Antibody Fv mutations against an excisionase-family protein from Turicibacter

The site on this excisionase-family DNA-binding domain protein from Turicibacter mixes hydrophobic side chains with polar groups and charges of both signs. An antibody must cover the greasy surface without stranding its polar neighbours. The target–antibody complexes described here are models, and every binding outcome is a prediction drawn from them rather than a measurement.

Target sequence: MAKVEVAVKDKKLITLDEAAALLNTSVPTVRKLANVGLIPFLRLGTGIRIKMIDLDGFCEGLTYKKFDLDTLEIIDLLPTDISA

Starting Fv: VH: EVQLVESGAEVKKPGASVKVSCKASGYTFDDYFIHWVRQAPGQRLEWMGWIGTDGISKKYSQKFQDRVTITRDTSASTAYMELSSLRSEDTAIYYCARSNGFFGFYSGGSGEPYEFYWGQGTLVTVSS VL: QSALTQPASVSGSPGQSITISCTGTSSDVRNLNYVSWFQQHPGKAPKLMLYDVSKRASGVSSRFSGSKSGNTASLTISGLQAEDEADYYCSSYTSSITLVFGGGTKLTVL

Modelled complex:
Amino acid sequence: MAKVEVAVKDKKLITLDEAAALLNTSVPTVRKLANVGLIPFLRLGTGIRIKMIDLDGFCEGLTYKKFDLDTLEIIDLLPTDISA
Amino acid sequence: EVQLVESGAEVKKPGASVKVSCKASGYTFDDYFIHWVRQAPGQRLEWMGWIGTDGISKKYSQKFQDRVTITRDTSASTAYMELSSLRSEDTAIYYCARSNGFFGFYSGGSGEPYEFYWGQGTLVTVSS
Amino acid sequence: QSALTQPASVSGSPGQSITISCTGTSSDVRNLNYVSWFQQHPGKAPKLMLYDVSKRASGVSSRFSGSKSGNTASLTISGLQAEDEADYYCSSYTSSITLVFGGGTKLTVL
């Protein structure tokens, strides 16, 4: 039986690996974001899944902000930060 | 049924430490944050800190960061708050609470409702 | 410096509407997009009423509504009832992903 292939952009639920690819970052970074509550997750069995709409919401939430992964701080970007 | 059951009331002397436990049941403990919030008699709520789902990610209030330690034990479904160098002004009810995260950045979608569910509180009395 | 300022007390008569304010006094809470409201009856743990400014927690009456303008969030209780007499706290997450509570407002129903 041939497997049904779905492009990642069309999936409703994605894995941590897929979320990392979509965000252009690493799996450990996505796991950290989930662990600090910045990206909501659910479990399907024991597997962690992320709803695509929540990933989009995370991206909207970071518009004109930066997130420091070491300090866990979110900093508004000021006009001077952009216009350097 | 979701329950957060805190350890019993404690009486301590100035300079001692206290460790309050918060045992969870009725939900997947590993999927939720635990906050600690205290309230002195007749006073406002004071947030002390939170511990994330990995047991490593933590934040403390500036007021308490030098004296508070928050930990969790996944195998016991229990979180702990330890406050050291106790003073009389530390007399308060200490609440644990669970939340499902910091959802302010993604709230434009259809995401899950925010939850913040409180334990019954533990009275800690500090007196000589 | 992160602080949320609330009036110490408000009062109203049964059937009236009242509003409790919560003002952000520092840059890390000034937009109040993440404000939540808690109700606390004497001797009991607080209860989440509203989150994200205006969203009601499960089981909360539609008499409770929330809004914000500038640096001030508001909780409005319409059709005031005796059981609404309680302390009300606003809270918000900071840019450092910490939680701040306002000083609380005692609501008296006369």
């Amino acid at each position: 039986m041939a497997k049904v292939e779905v492009a990642v952009k069309d999936k409703k639920l994605i894995t941590l690996d897929e979320a990392a690819a979509l965000l252009n970052t690493s799996v450990p970074t996505v796991r950290k974001l989930a662990n600090v509550g910045l990206i909501p997750f659910l479990r399907l069995g024991t597997g962690i899944r992320i709803k695509m709409i929540d990933l989009d919401g995370f991206c909207e939430g970071l518009t004109y902000k930066k997130f420091d992964l070491d300090t866990l701080e979110i900093i508004d970007l000021l006009p001077t930060d952009i216009s350097a | 049924e979701v329950q957060l059951v805190e350890s019993g009331a404690e009486v301590k002397k100035p300079g001692a430490s206290v460790k309050v436990s918060c045992k969870a049941s009725g939900y997947t403990f590993d999927d939720y944050f635990i906050h600690w919030v205290r309230q002195a008699p007749g006073q406002r709520l004071e947030w002390m800190g939170w511990i994330g789902t990995d047991g490593i990610s933590k934040k403390y209030s500036q007021k308490f960061q030098d004296r508070v330690t928050i930990t969790r034990d996944t195998s016991a479904s229990t979180a702990y708050m330890e406050l050291s160098s106790l003073r009389s002004e530390d007399t308060a009810i200490y609440y644990c609470a669970r939340s499902n995260g910091f959802f302010g950045f993604y709230s434009g979608g259809s995401g899950e409702p925010y939850e913040f569910y409180w334990g019954q509180g533990t009275l800690v009395t500090v007196s000589s | 410096q992160s602080a949320l300022t609330q009036p110490a007390s408000v009062s109203g008569s049964p059937g009236q509407s009242i509003t409790i304010s919560c003002t952000g006094t520092s840059s890390d809470v000034r937009n109040l997009n993440y404000v939540s409201w808690f109700q606390q009856h004497p001797g009991k743990a607080p209860k989440l009423m509203l989150y994200d400014v205006s969203k009601r927690a499960s089981g909360v009456s539609s008499r409770f509504s929330g809004s914000k303008s500038g640096n001030t969030a508001s909780l409005t209780i319409s059709g005031l009832q005796a059981e609404d007499e309680a302390d009300y706290y606003c809270s918000s997450y900071t840019s450092s992903i910490t939680l701040v509570f306002g000083g609380g407002t005692k609501l008296t129903v006369l």

Antibody residues are labelled heavy or light and numbered sequentially along each chain. Each mutant is built on and compared with the baseline, the best design so far.

Mutant 1. Heavy F33I changes a CDR-H1 ring that lies against target N35, V36 and G37. The mutation is expected to enhance affinity and enters the baseline. Isoleucine touches only V36, while heavy W50 gains contact with target L72. The smaller side chain may let its neighbours settle closer.

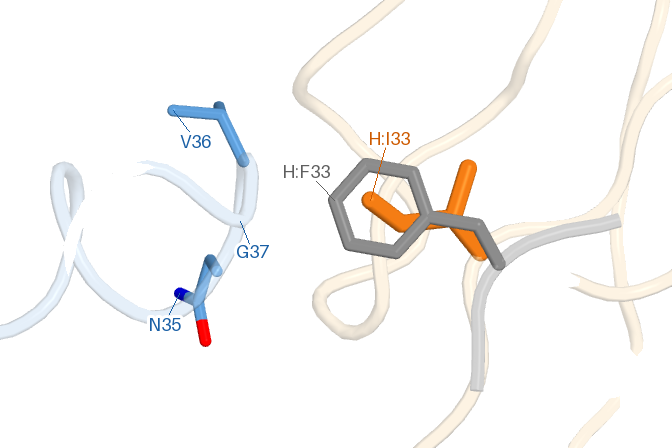
Heavy F33I beside target N35, V36 and G37, with the old side chain gray, the new one orange and target residues blue. Dashes in these pictures mark polar contacts in a single prediction; some don't hold up in repeat predictions, and the text doesn't count them.

Mutant 2. Heavy D54S/G109L replaces an aspartate hydrogen-bonded to target N35 and a glycine grazing target I53 and D54. The pair is expected to reduce affinity sharply. No reliable binding pose emerges, so the cause is uncertain: serine may fall short of N35, or leucine may crowd CDR-H3.

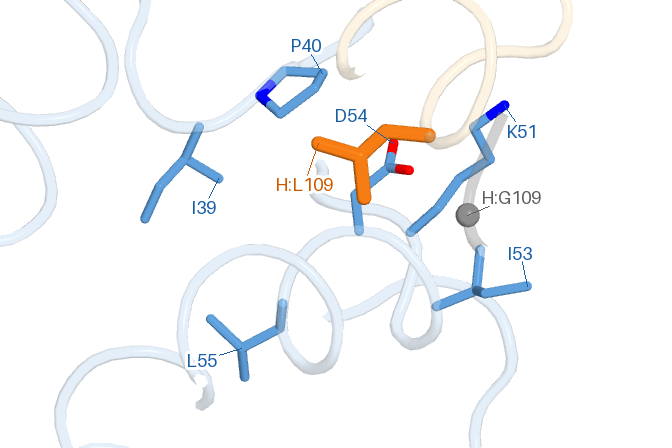
Heavy G109L, laid onto the baseline pose, near target K51, I53 and D54.

Mutant 3. Heavy G52E/F103Y/F105G comes with light S95E. Heavy G52 skims target N35, heavy F103 rests on target P40, and heavy F105 covers target L38, G61 and I74; light S95 bonds to I74 backbone to backbone. A large drop in affinity is expected. The model cannot place this mutant convincingly, and none of the mutations can be singled out.

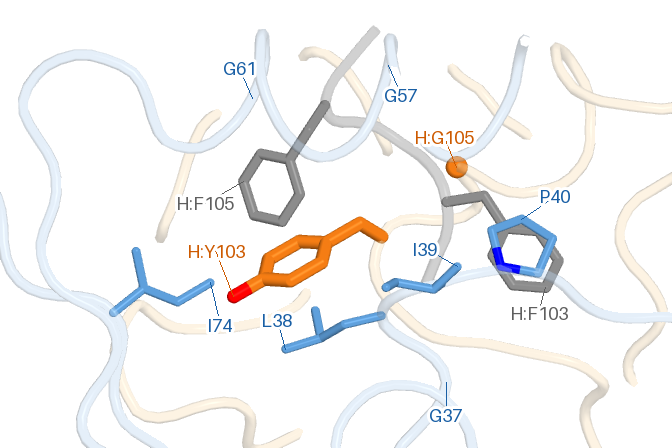
Heavy F105G/F103Y, overlaid on the baseline pose, with target L38, P40, G61 and I74.

Mutant 4. Heavy G52S adds a small side chain in CDR-H2, where glycine only brushes target N35. It is expected to enhance affinity and is kept. Serine meets target V36, and heavy T53 now packs against N35, suggesting that a small gap is filled and the loop sits more snugly.

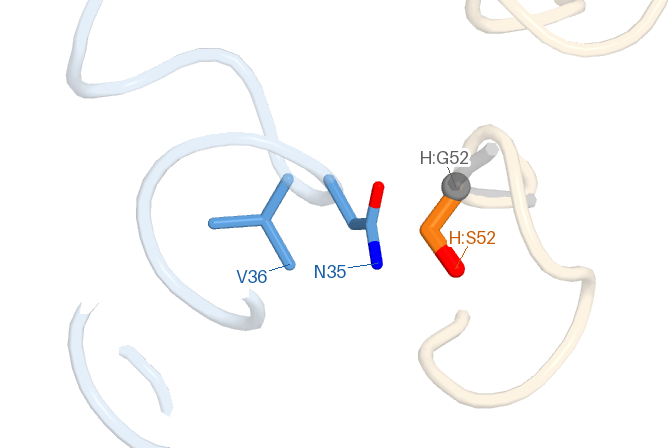
Heavy G52S beside target N35 and V36.

Mutant 5. Heavy S52G/F105S/S110P/E112P alters residues that, in order, touch target V36, touch I74, hydrogen-bond to D54 and form a salt bridge with K51. Together they are expected to reduce affinity greatly. Heavy S105 bonds to target K51 and D54, and the heavy P110 backbone to K51, but heavy P112 hardly reaches target L42. Heavy G52 gives up V36, and heavy D54 loses its bond to target N35. The new bonds apparently cannot offset a loosened CDR-H2 and a proline-constrained CDR-H3.

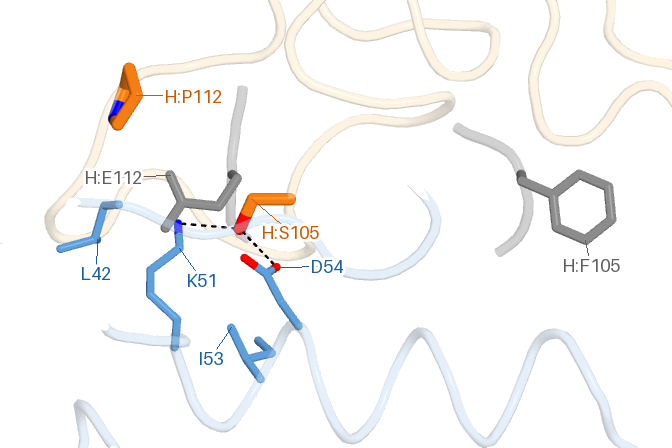
Heavy F105S/E112P near target L42, K51 and D54, with the baseline laid onto the mutant's pose.

Mutant 6. Heavy D54Q/K59I changes the aspartate bonded to target N35 and a lysine that lies on target L72 and bonds to the backbone of T71 and L72. Affinity is expected to fall steeply, and no dependable pose results. Isoleucine cannot supply lysine's hydrogen bonds, though the glutamine may also be responsible.

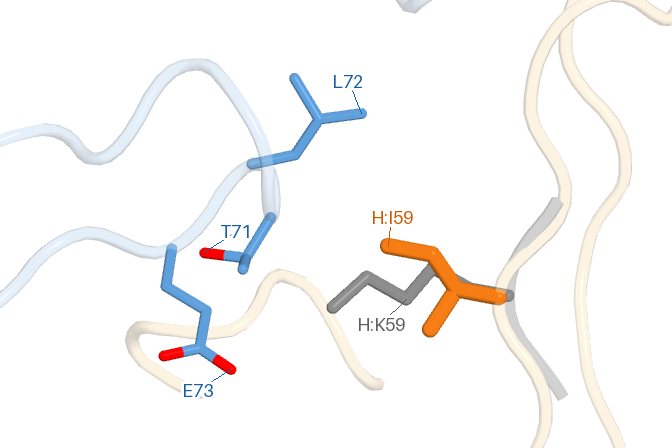
Heavy K59I beside target T71, L72 and E73.

Mutant 7. Heavy S52R/S110D replaces one serine against target V36 and another bonded to target D54. This mutant is expected to reduce affinity heavily, and its placement is unresolved. Arginine is probably too large for the space by V36, and aspartate could repel target D54.

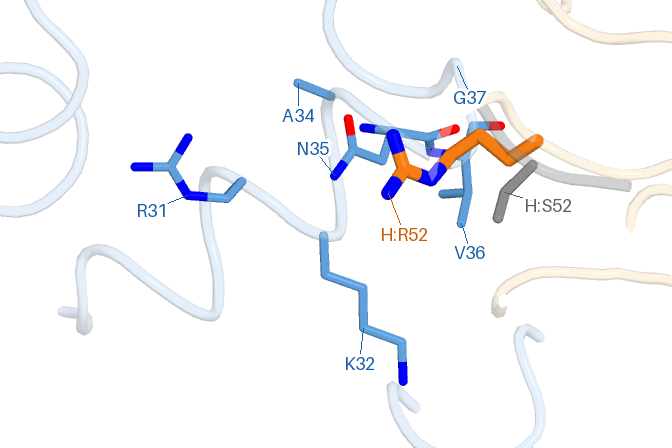
Heavy S52R, set onto the baseline pose, among target K32, N35, V36 and G37.

Mutant 8. In heavy T53D/G101S/F103Y/S110R, the original threonine makes several hydrogen bonds with target N35. The other residues graze target G37, rest on P40 and bond to D54, respectively. Much lower affinity is expected. With no trustworthy pose, disturbance of the N35 network is only one plausible cause.

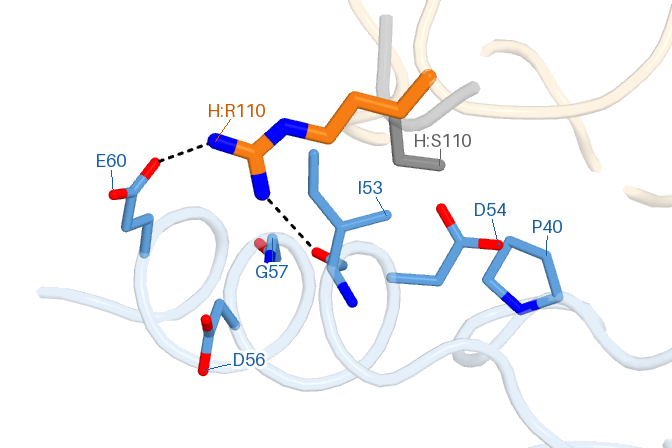
Heavy S110R near target I53, D54, D56 and E60.

Mutant 9. Heavy S52L accompanies light S96R; the heavy serine contacts target V36, and the light one skirts target L72 and E73. The combination is expected to reduce affinity substantially and yields no credible pose. Glutamate, arginine and leucine at heavy 52 all coincide with large predicted losses, suggesting a size limit, although none appears alone.

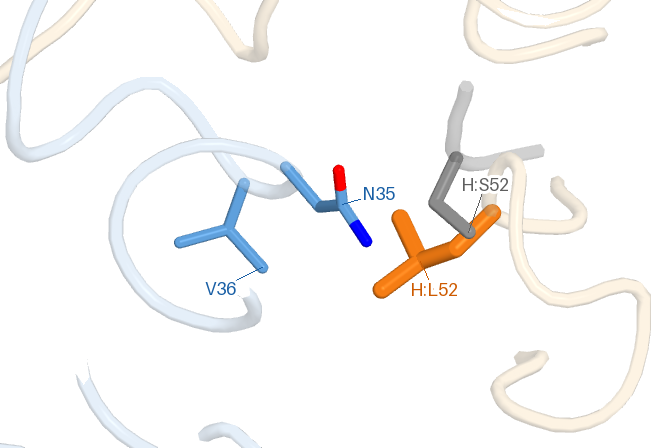
Heavy S52L beside target N35 and V36.

Mutant 10. Heavy Y106F is paired with light I97M. The tyrosine bonds to the backbone of target L38 and I39 and packs against L38, P40, G57 and F58; the isoleucine touches target L38, F67 and L72. The pair is expected to enhance affinity, and both join the baseline. Phenylalanine keeps L38 and F58 without the hydrogen bonds, while methionine adds target V36. This hydrophobic patch may suit a nonpolar ring and a flexible chain, but their contributions cannot be separated.

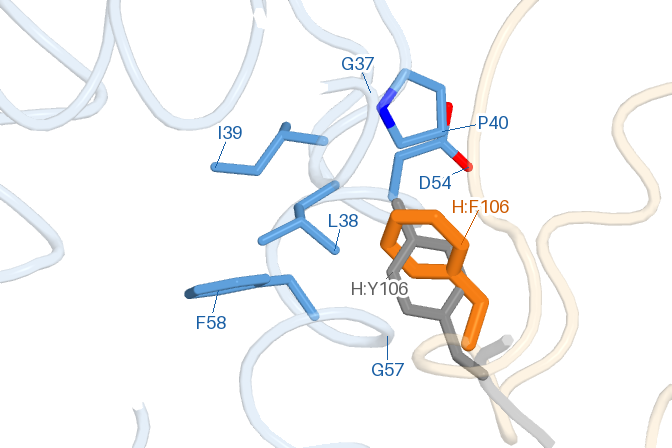
Heavy Y106F with target L38, I39, P40, G57 and F58.

Mutant 11. Heavy D54E/S57K/F102M/G109N changes the aspartate bonded to target N35, a serine skimming target K32, V36 and L72, a ring on target V36 and G37, and a glycine near target I53. The set is expected to reduce affinity. Heavy E54 loses the N35 hydrogen bond, heavy M102 keeps only the backbone bond to G37, and heavy N109 adds nothing. Heavy K57 packs more closely and bonds to the target D70 backbone, but brings positive charge near K32. These costs seem to outweigh the gains, which include bonds from heavy K59 and light S96 to target E73.

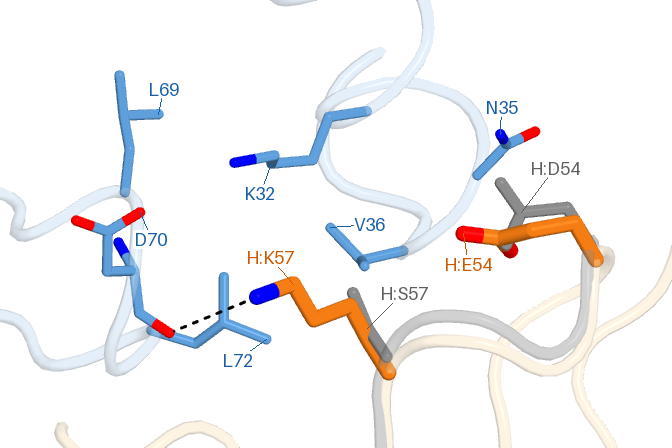
Heavy S57K/D54E with target K32, N35, V36, D70 and L72.

Mutant 12. Heavy F105G/E112S is combined with light A57P/S95K. Heavy F105 touches target I74, and heavy E112 rests on target P40 and pairs with K51 but lies near the like-charged target D54. Light A57 has no stable contact, and light S95 bonds to the I74 backbone. Enhanced affinity is expected, so all four are carried forward. Heavy S112 keeps P40 and hydrogen-bonds to target D54, light K95 preserves the backbone bond, and heavy G105 and light P57 make no lasting contact. Relief of charge repulsion may explain the gain, though it is not isolated. Heavy F105G, also in mutant 3, is evidently tolerable here.

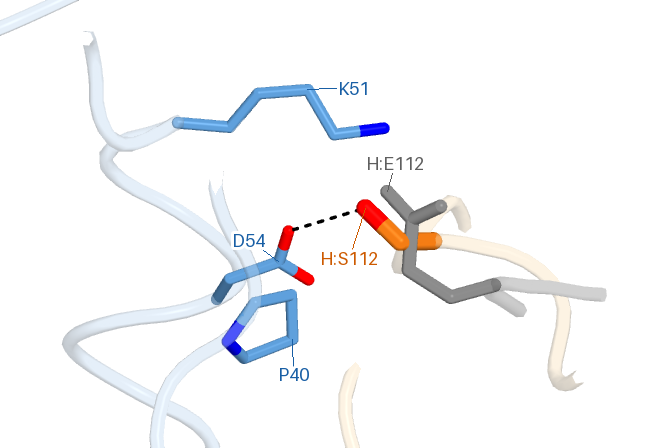
Heavy E112S with target P40, K51 and D54.

Mutant 13. Light Y34S removes a CDR-L1 ring that has no persistent target contact. It is expected to leave affinity essentially unchanged, and the baseline stands. Serine makes no contact either, so the position appears peripheral.

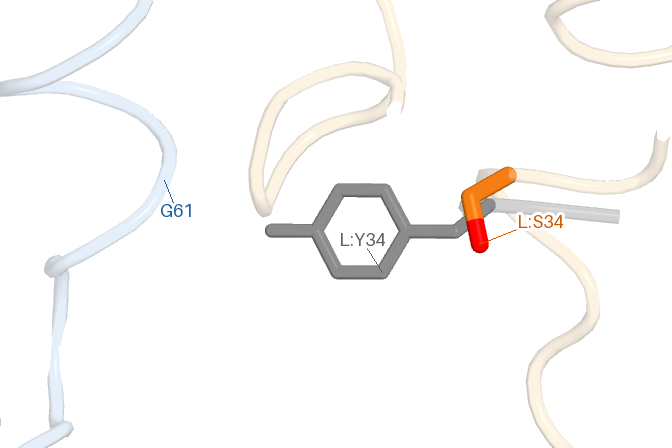
Light Y34S with target G61.

Mutant 14. Heavy S110A removes a hydroxyl that, in this baseline, no longer holds the target. Expected affinity stays about level, and the mutation is not kept. Alanine grazes target K51 and I53, while heavy F106 loses target L38. The hydroxyl seems dispensable here.

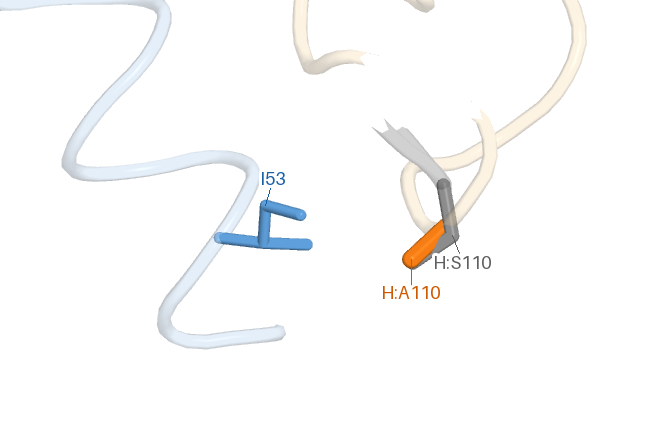
Heavy S110A near target I53.

Mutant 15. Heavy F103T/F106L replaces a ring on target P40 and another on target L38, F58 and G61. Little change in affinity is expected, so the baseline remains. Threonine leaves P40, whereas leucine keeps the ring's partners and adds target L62, F67 and I74. The loss and gain may cancel.

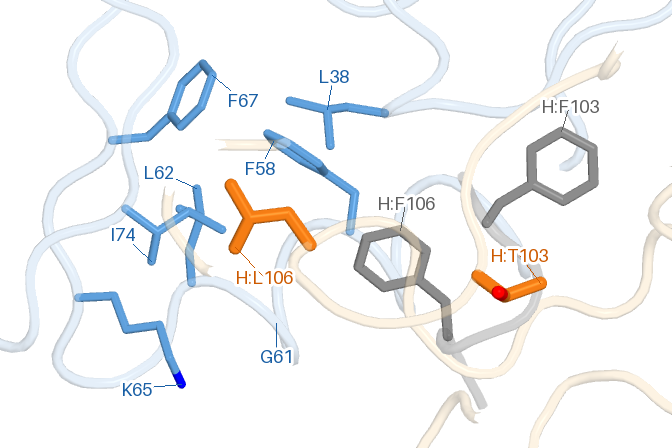
Heavy F106L/F103T near target L38, F58, G61, F67 and I74, with the baseline laid onto the mutant's pose.

Mutant 16. Heavy D54A/F106S/G108D/S110N changes the aspartate bonded to target N35, the ring on target L38, F58 and G61, and two residues without regular contacts. It is expected to reduce affinity severely. No convincing pose is found, possibly because a polar anchor and a hydrophobic anchor disappear together.

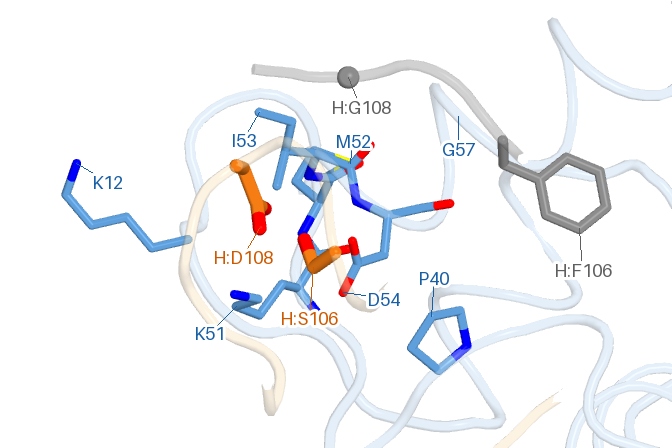
Heavy F106S/G108D, overlaid on the baseline pose, near target P40, K51, D54 and G57.

Mutant 17. Heavy D31Y/I33F/F106Y comes with light M97I. Heavy D31 touches target F41 and forms a salt bridge with R43, heavy I33 meets target V36, heavy F106 covers target L38, F58 and G61, and light M97 spans target V36, L38, F67 and L72. A large loss of affinity is expected. Heavy Y31 trades the salt bridge for a hydrogen bond, heavy F33 regains its original contacts, heavy Y106 retains only G61, and light I97 reaches only F67 and I74. Heavy W50 also loses L72, and heavy F102 loses V36. Thinner hydrophobic packing and the missing charge pair are both likely contributors.

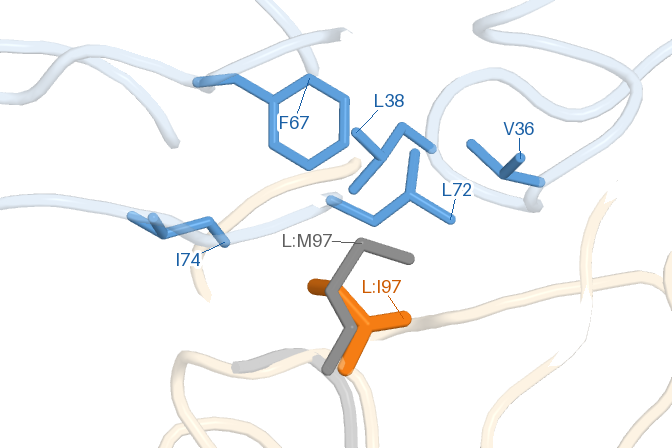
Light M97I with target V36, L38, F67, L72 and I74.

The best design is mutant 12, carrying heavy F33I/G52S/F105G/Y106F/E112S and light A57P/S95K/I97M. Its interface is modelled with confidence, and its expected affinity is far above that of the starting Fv.

Final Fv: VH: EVQLVESGAEVKKPGASVKVSCKASGYTFDDYIIHWVRQAPGQRLEWMGWISTDGISKKYSQKFQDRVTITRDTSASTAYMELSSLRSEDTAIYYCARSNGFFGGFSGGSGSPYEFYWGQGTLVTVSS VL: QSALTQPASVSGSPGQSITISCTGTSSDVRNLNYVSWFQQHPGKAPKLMLYDVSKRPSGVSSRFSGSKSGNTASLTISGLQAEDEADYYCSSYTKSMTLVFGGGTKLTVL

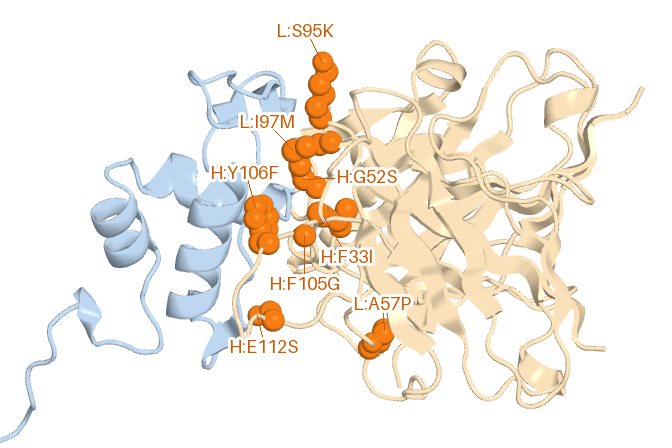
The final complex, with the target pale blue, the antibody pale orange and side chains that differ from the start as orange spheres.

The predictions favor close nonpolar coverage of target V36, L38, F58, F67 and L72. That means isoleucine over phenylalanine at heavy 33 and a small serine at heavy 52, supported by heavy W50 and F102. Light M97 and a hydrophobic residue at heavy 106 complete the patch; phenylalanine serves there, as does leucine alongside heavy F103T.

Around that patch, the favored designs keep heavy T53 and D54 bonded to target N35, heavy K59 to the target T71 and L72 backbone, and heavy D31 paired with target R43. Heavy 102 and light 95 supply backbone bonds to target G37 and I74. A neutral hydrogen-bonding residue at heavy 112 appears to suit target D54.

The predictions discourage bulk at heavy 52, replacing heavy D54, stripping hydrophobic cover from heavy 106, and placing like charges beside target K32 or D54. These cautions all rest on combined mutations, so they are less certain than the isolated gains at heavy 33 and 52.